Designing a minibinder for a GAF domain-containing protein

The surface in question is a mostly helical patch on a GAF domain-containing protein from Gammaproteobacteria. It takes in the start of the chain, the helix that follows and a second helical stretch, and it mixes hydrophobic side chains with polar ones.

Target sequence: MSHLLLAQWRSMTADESDLLVKSSQLSAFIMQTIEDISWAGFYWKRQGQLVVGAYQGPVACTRIALDKGVCGNCFTTGKVQIVDDVHSFAGHIACDINSASEVVYPLFYDDRCIGVFDIDSYKLARFDETIVKEIELICKDFMLTTDFTLINHW

Starting sequence of the 66-residue binder: MIKDFKDIDEKILEKVIERMSSEEYQILMAYYIELRKRSKGKTQKEILAEVVSKYFPDELEEVLSQ

Here is the predicted structure of the unmutated complex.
Amino acid sequence: MSHLLLAQWRSMTADESDLLVKSSQLSAFIMQTIEDISWAGFYWKRQGQLVVGAYQGPVACTRIALDKGVCGNCFTTGKVQIVDDVHSFAGHIACDINSASEVVYPLFYDDRCIGVFDIDSYKLARFDETIVKEIELICKDFMLTTDFTLINHW
Amino acid sequence: MIKDFKDIDEKILEKVIERMSSEEYQILMAYYIELRKRSKGKTQKEILAEVVSKYFPDELEEVLSQ
């Protein structure tokens, strides 16, 4: 299987370990390299909530309860959430009313979910198996190569 | 023996990109963004292959010769 997006990500961020830099770059990278993405960004667990971090796209919800929406379901189950139609997802939180489909990745550090990486599209069923897996490899590389010593609340 | 850029295997593109510095990748990305604006119906791979073959032909040839 080709890992073309992963290769691009690794070339762009070679020798970089800073969390602010890399999370900003990952959000921009997803927006620039993958067609039909409306929002890409992080929510980190802080003080009992998912709190927005680096992102690209329209103004978003700043805080999400740990058990609410697609992001909350991803956080609580620890499993990738692939939502072909957000209007069919029970308990969906509409931070952008035009969002149609969504994929959310759990981010594990030391076997604990410390946040999620959230990607939205205005197109239904945007996130097929191939793109979902390729982004998952990038998320894993991000988590392995980023310095998390400045994250509070761990 | 590449006859046109759509024949470039994704694994070849991967190898070319893996050899790039972050500076070289930023140049590639600038061309990719511009070409994407003018590319109806092309996949991400097709656009990337066109950029590599047009603007990084020496790097492509180096990988192909291995």

Every structure and binding outcome described here comes from a predictive model, and none has been measured. Each mutant is made from the parent sequence, meaning the best design so far. The first parent is the starting design, which the model cannot place on the target with confidence.

What does K11A+S22D do, in the binder's first and second helices? It underperforms the parent sequence in silico. The swaps remove a positive charge and add a negative one, but neither design has a reliable bound position, so no contacts explain the result.

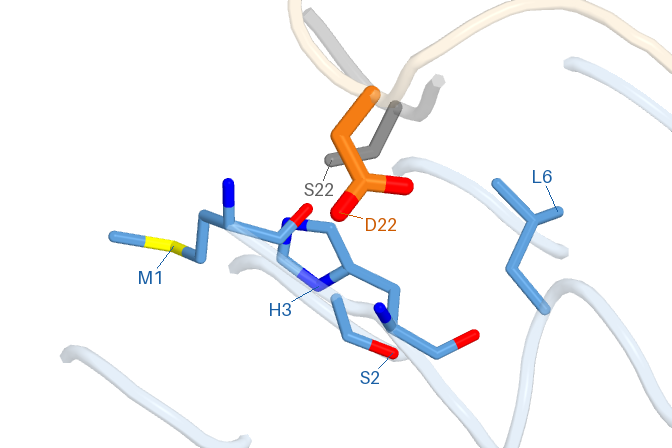
S22D near target M1, S2, H3 and L6, with the old binder laid onto the new pose, the old side chain gray, the new one orange and target residues blue. Only one of the repeated predictions is pictured each time, with dashes for its possible hydrogen bonds; some don't hold up in repeat predictions, and the text doesn't count them.

How does Y25M+Q44N fare, in helices 2 and 3? The modelled interface improves greatly, and this mutant becomes the parent sequence. The binder now has a defined position: its M25 rests against target Q8, S11 and M12, while its N44 touches target L5 and hydrogen bonds to target Q8. Flexible methionine may fit where a tyrosine ring does not, and the shorter amide may be well placed to pair with the target's glutamine. Neither swap can be credited alone.

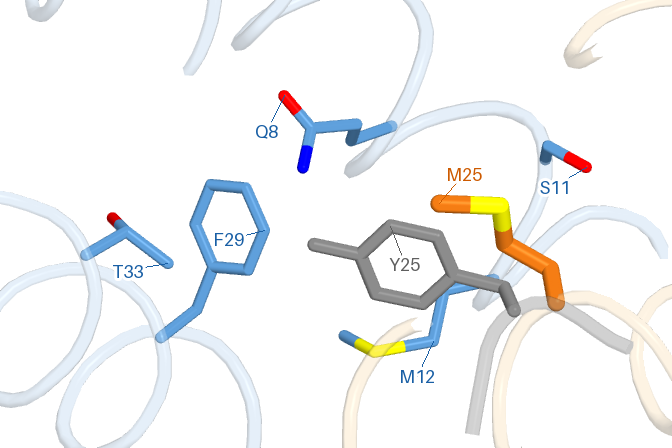
Y25M among target Q8, S11, M12, F29 and T33.

What happens with L48Q in helix 3? The mutant is far less likely to bind, by the model. Binder L48 lies against target L4 and Q8, and with glutamine there the complex becomes uncertain. This particular parent seems to depend on the leucine's hydrophobic contact.

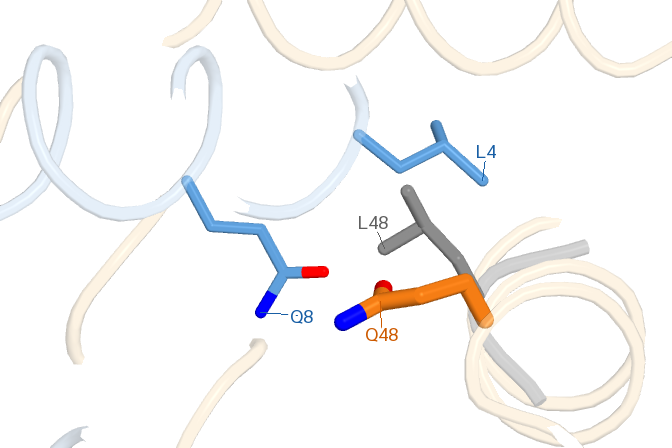
L48Q beside target L4 and Q8.

What about R36W+K40E, in helix 2 and the loop after it? The pair is computed to be strongly unfavorable. In the parent sequence, binder R36 leans on target T33 and hydrogen bonds to its backbone, while binder K40 forms a salt bridge with target D36, despite lying near the like charge of target K123. The mutant has no dependable placement. Glutamate may repel the target's aspartate, and tryptophan may be too rigid to follow arginine's path.

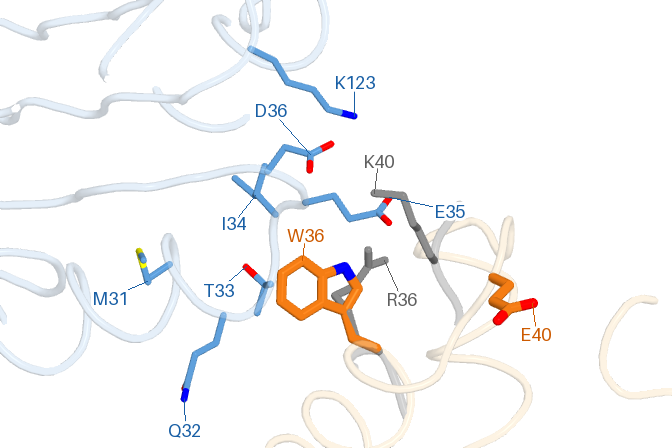
R36W+K40E laid onto the parent's pose, near target residues including T33, D36 and K123.

How does the model treat E10I+L48F, in helices 1 and 3? It underperforms by a wide margin. Binder E10 contacts target S2 and L4 in the parent sequence, and binder L48 meets that same leucine, but the mutant no longer docks convincingly. A branched side chain and an aromatic ring may crowd this end of the target helix, though either could be responsible.

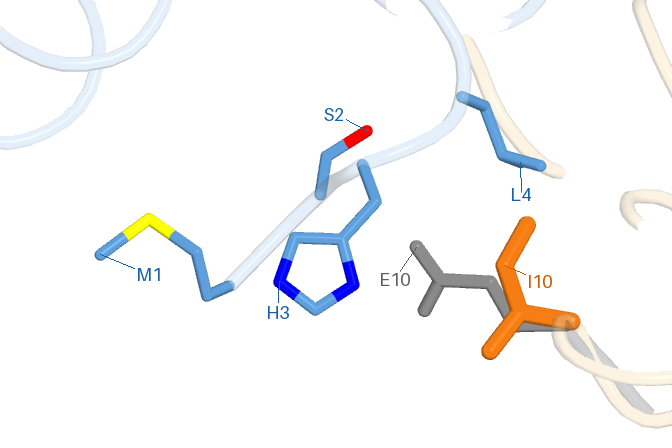
E10I laid onto the parent's pose, beside target M1, S2, H3 and L4.

What does I33S do in helix 2? It outperforms the parent sequence in silico and is carried forward. Isoleucine presses against target Q32, whereas serine only grazes it. Binder R36 also stops leaning on target T33, and binder K40 is no longer close to target K123. A small side chain may let this part of the binder settle more comfortably, with less charge repulsion.

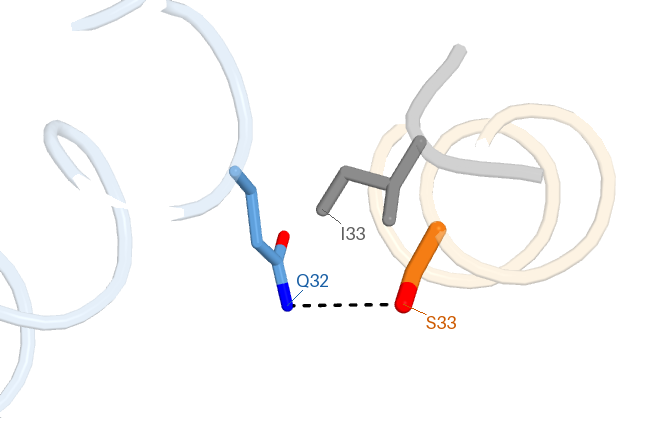
I33S next to target Q32.

What comes of E10D+L48Y? The modelled interface deteriorates sharply. Binder Y48 keeps the contacts with target L4 and Q8, reaches target L5 and adds a hydrogen bond to that Q8. Binder D10 still touches target S2 but loses the hydrogen bond that glutamate now makes to it. Aspartate may be too short, or tyrosine too bulky; either way, added contacts do not guarantee a better prediction.

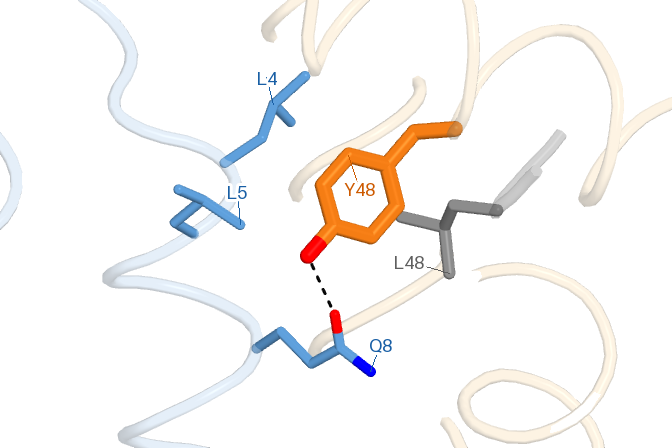
L48Y with target L4, L5 and Q8.

How does I17V+F56H compare, with one swap in helix 1 and one in a loop? It is more likely to bind, by the model, and becomes the parent sequence. Binder V17 retains isoleucine's contact with target A7 and its backbone hydrogen bond to target S11, but no longer rests on target Q8. Binder position 56 has no lasting target contact before or after. Valine may ease crowding, or histidine may act through the binder's own fold.

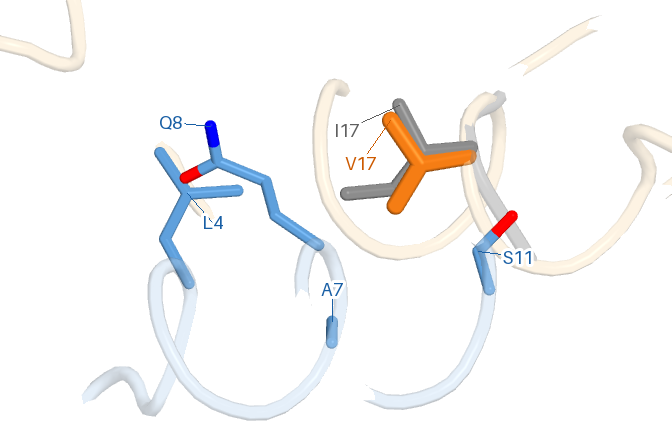
I17V facing target L4, A7, Q8 and S11.

What is the effect of E14R+M29L, in helices 1 and 2? It is computed to be highly unfavorable. Binder E14 hydrogen bonds to target S2 and the backbone of target H3 and L4. Arginine keeps a contact with target A7 but bonds only to the backbone of target S2. Binder L29 covers target M12 and F29 as methionine does, and new contacts from binder M20, Q26 and R36 do not compensate. The charge reversal is the likelier cause, since the start of a helix exposes backbone NH groups that suit a carboxylate.

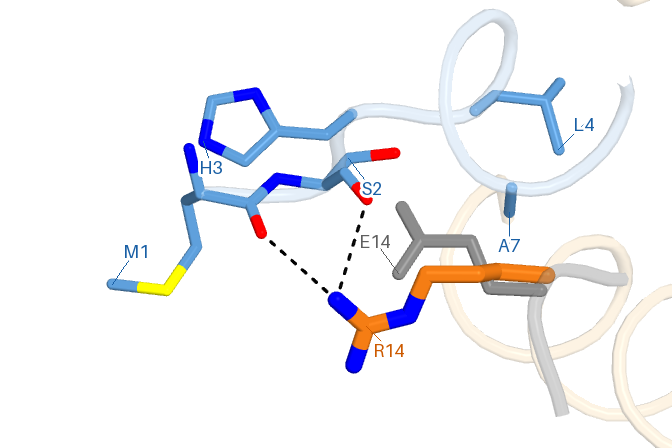
E14R near target M1, S2, H3, L4 and A7.

Where does E10A+R36H leave the design? It underperforms heavily in silico. Binder A10 loses the hydrogen bond to target S2 and scarcely reaches that residue or target L4. Binder R36, which in this parent bonds to the backbone of target Q32, gives way to a histidine with no persistent contact. Both replacements are shorter, which probably loosens both edges of the interface.

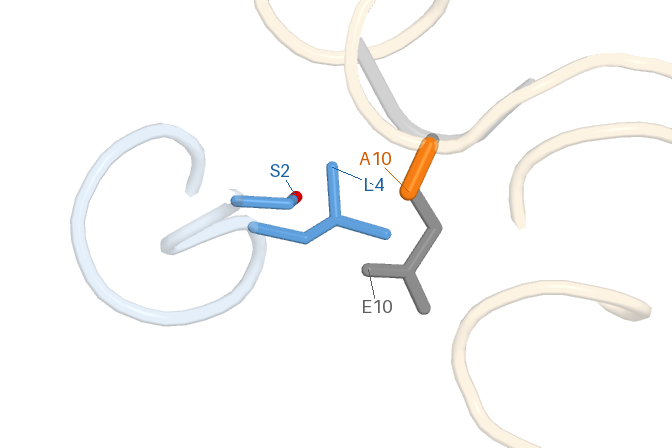
E10A beside target S2 and L4.

What follows from E23P in helix 2? Binding becomes much less likely, by the model. Binder E23 makes no regular contact with the target, yet the mutant cannot be placed reliably, so lost contacts at this position are no explanation. Proline lacks a backbone NH and restricts the chain, and it may distort the helix that carries binder M25 and M29.

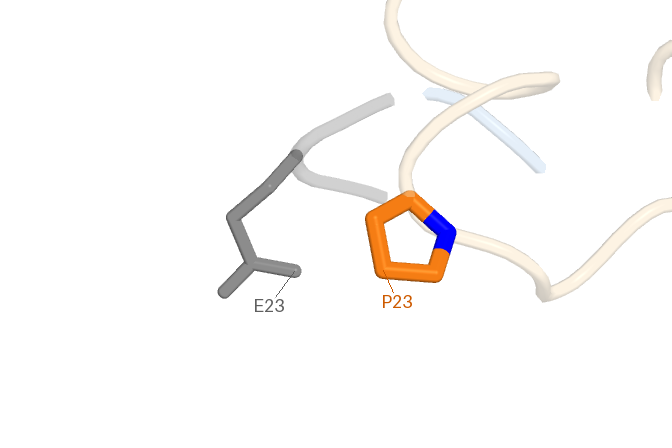
E23P laid onto the parent's pose, with no target residue close enough to draw.

How does Q26L+M29A perform, further along that helix? The modelled interface deteriorates severely, leaving no trustworthy arrangement of the complex. In the parent sequence, binder Q26 hydrogen bonds to the backbone of target M12, and binder M29 lies across target M12 and F29. Leucine's side chain cannot make that bond and alanine covers little hydrophobic surface, so either loss could matter.

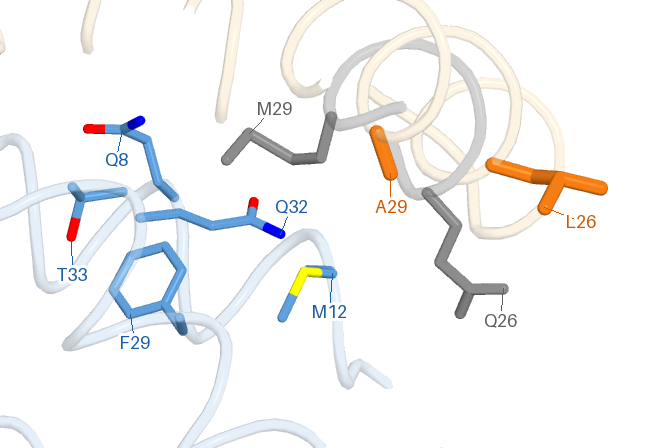
Q26L+M29A laid onto the parent's pose, with target Q8, M12, F29, Q32 and T33.

And E10H+Q26F? This mutant falls far below the parent sequence in silico, and its position on the target is unresolved. It replaces the glutamate that bonds to target S2 and the glutamine that bonds to the backbone of target M12. Rings are probably poor substitutes for these flexible polar side chains, although the two effects cannot be separated.

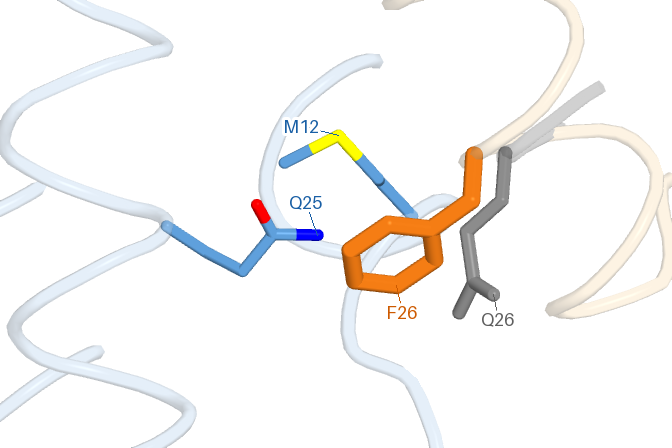
Q26F laid onto the parent's pose, near target M12 and Q25.

What does L48Q do when made in the current parent sequence? It is computed to be about neutral and is not kept. Binder Q48 gives up the contact with target L4 but stays against target Q8 and hydrogen bonds to it, while binder R36 gains a bond to the backbone of target T33. The same swap is very costly before I33S and I17V+F56H, which suggests that the interface can now tolerate trading hydrophobic contact for polar bonds.

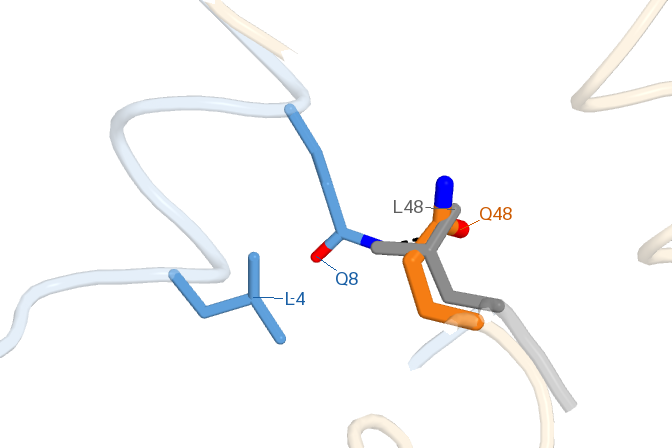
L48Q in this later background, with target L4 and Q8.

What happens with S33E? The mutant is far less likely to bind, by the model. Binder E33 sits against target Q32, binder M29 and Y32 also gain contacts with that glutamine, and binder M20 gains a backbone hydrogen bond to target S11. Meanwhile binder E14 loses contact with target A7. Since serine outperforms both isoleucine and glutamate, size seems to be the issue, with a larger side chain perhaps shifting the whole binder.

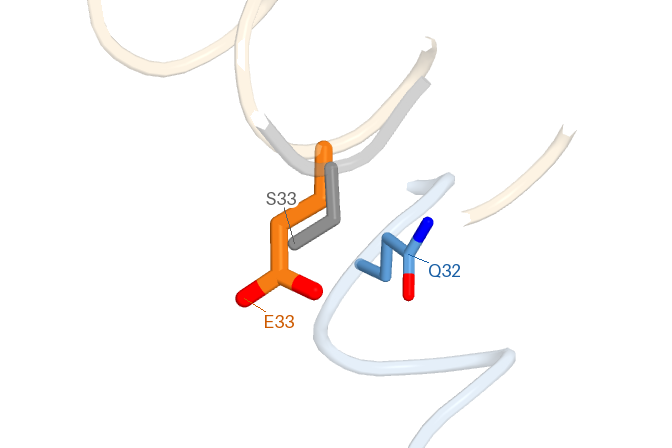
S33E next to target Q32.

How does S22K fare in helix 2? The modelled interface is about as good as before, and the parent sequence stays. Serine only brushes target S11, M12 and A14, whereas lysine lies along target M12 and T13 and bonds to the backbone of target A14. Binder R36 also gains a bond to the backbone of target T33. The cost of immobilizing a long, flexible side chain may offset these gains.

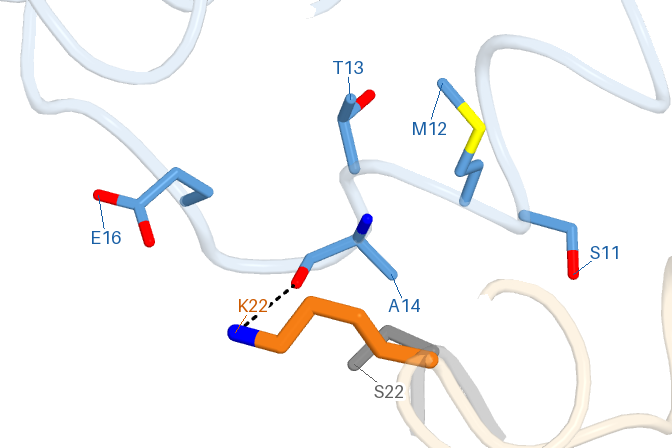
S22K alongside target S11, M12, T13, A14 and E16.

What about V17I+N44S? The combination is computed to be very unfavorable. Binder I17 keeps the backbone hydrogen bond to target S11 but rests on target Q8 instead of A7. Binder S44 bonds to the backbone of target T33, abandoning asparagine's contacts with target L5 and Q8. Both swaps alter the surroundings of target Q8, so a poorer fit there is a plausible cause.

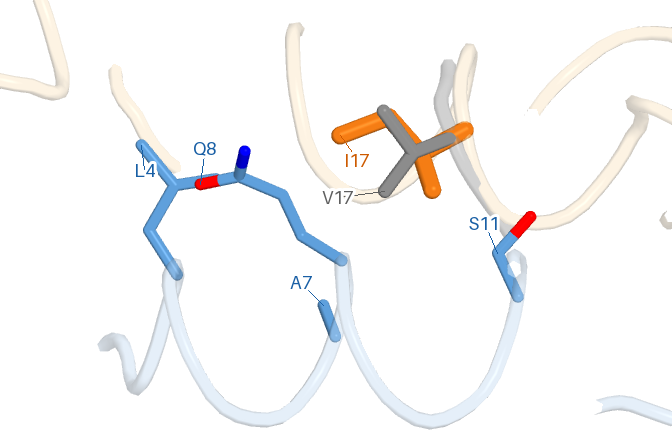
V17I facing target L4, A7, Q8 and S11.

What does M20F+L48Q do, in the loop after helix 1 and in helix 3? It underperforms greatly in silico, with no clear bound position. In the parent sequence, binder M20 just skims target S11 and binder L48 contacts target L4 and Q8. Because L48Q alone is neutral in this parent, the loss points to M20F, alone or in combination. A rigid ring may disturb the loop between the helices.

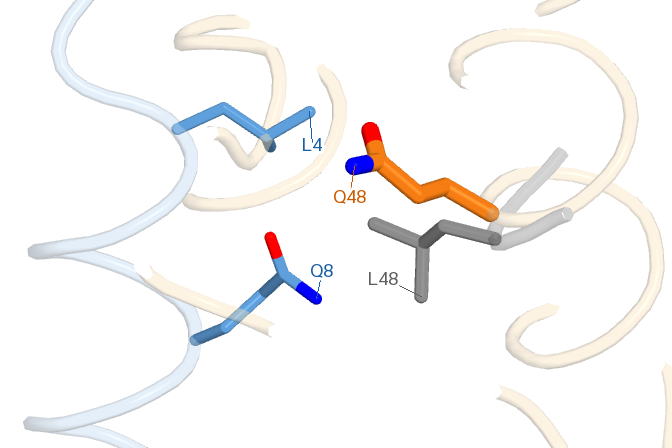
L48Q from this double mutant laid onto the parent's pose, with target L4 and Q8.

The best design overall carries I17V+Y25M+I33S+Q44N+F56H. It has a confidently predicted interface and, by the model, is far more likely to bind than the starting design.

Final sequence: MIKDFKDIDEKILEKVVERMSSEEMQILMAYYSELRKRSKGKTNKEILAEVVSKYHPDELEEVLSQ

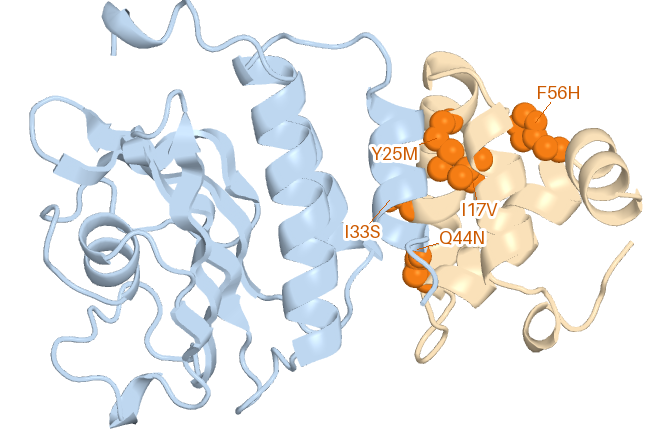
The whole final complex, with the target pale blue, the binder pale orange and side chains that differ from the start as orange spheres.

The predictions favor a binder that combines hydrophobic contact along the target's first helix with well-placed hydrogen bonds. At the start of that helix, they favor glutamates at binder positions 10 and 14, reaching target S2 and, from position 14, the neighboring backbone. Binder L13, K45 and L48 surround target L4, and binder V17 meets target A7. Methionines at binder positions 25 and 29 cover the patch around target M12 and F29. Amides at binder positions 26 and 44 bond to the backbone of target M12 and to target Q8, respectively. At the other edge, binder Y32 rests on target T33, binder R36 reaches the backbone of target Q32, and a small serine is preferred at binder position 33. That last preference rests on single swaps, whereas most others come from paired swaps or contacts alone.

The predictions argue against larger side chains at binder position 33, proline at 23, and combinations that reverse the charge at 14 or 40, shorten the hydrogen-bonding side chains, or put aromatic rings at 20, 26, 36 or 48. Leucine is the safer choice at binder position 48, where tolerance of glutamine depends on the rest of the sequence.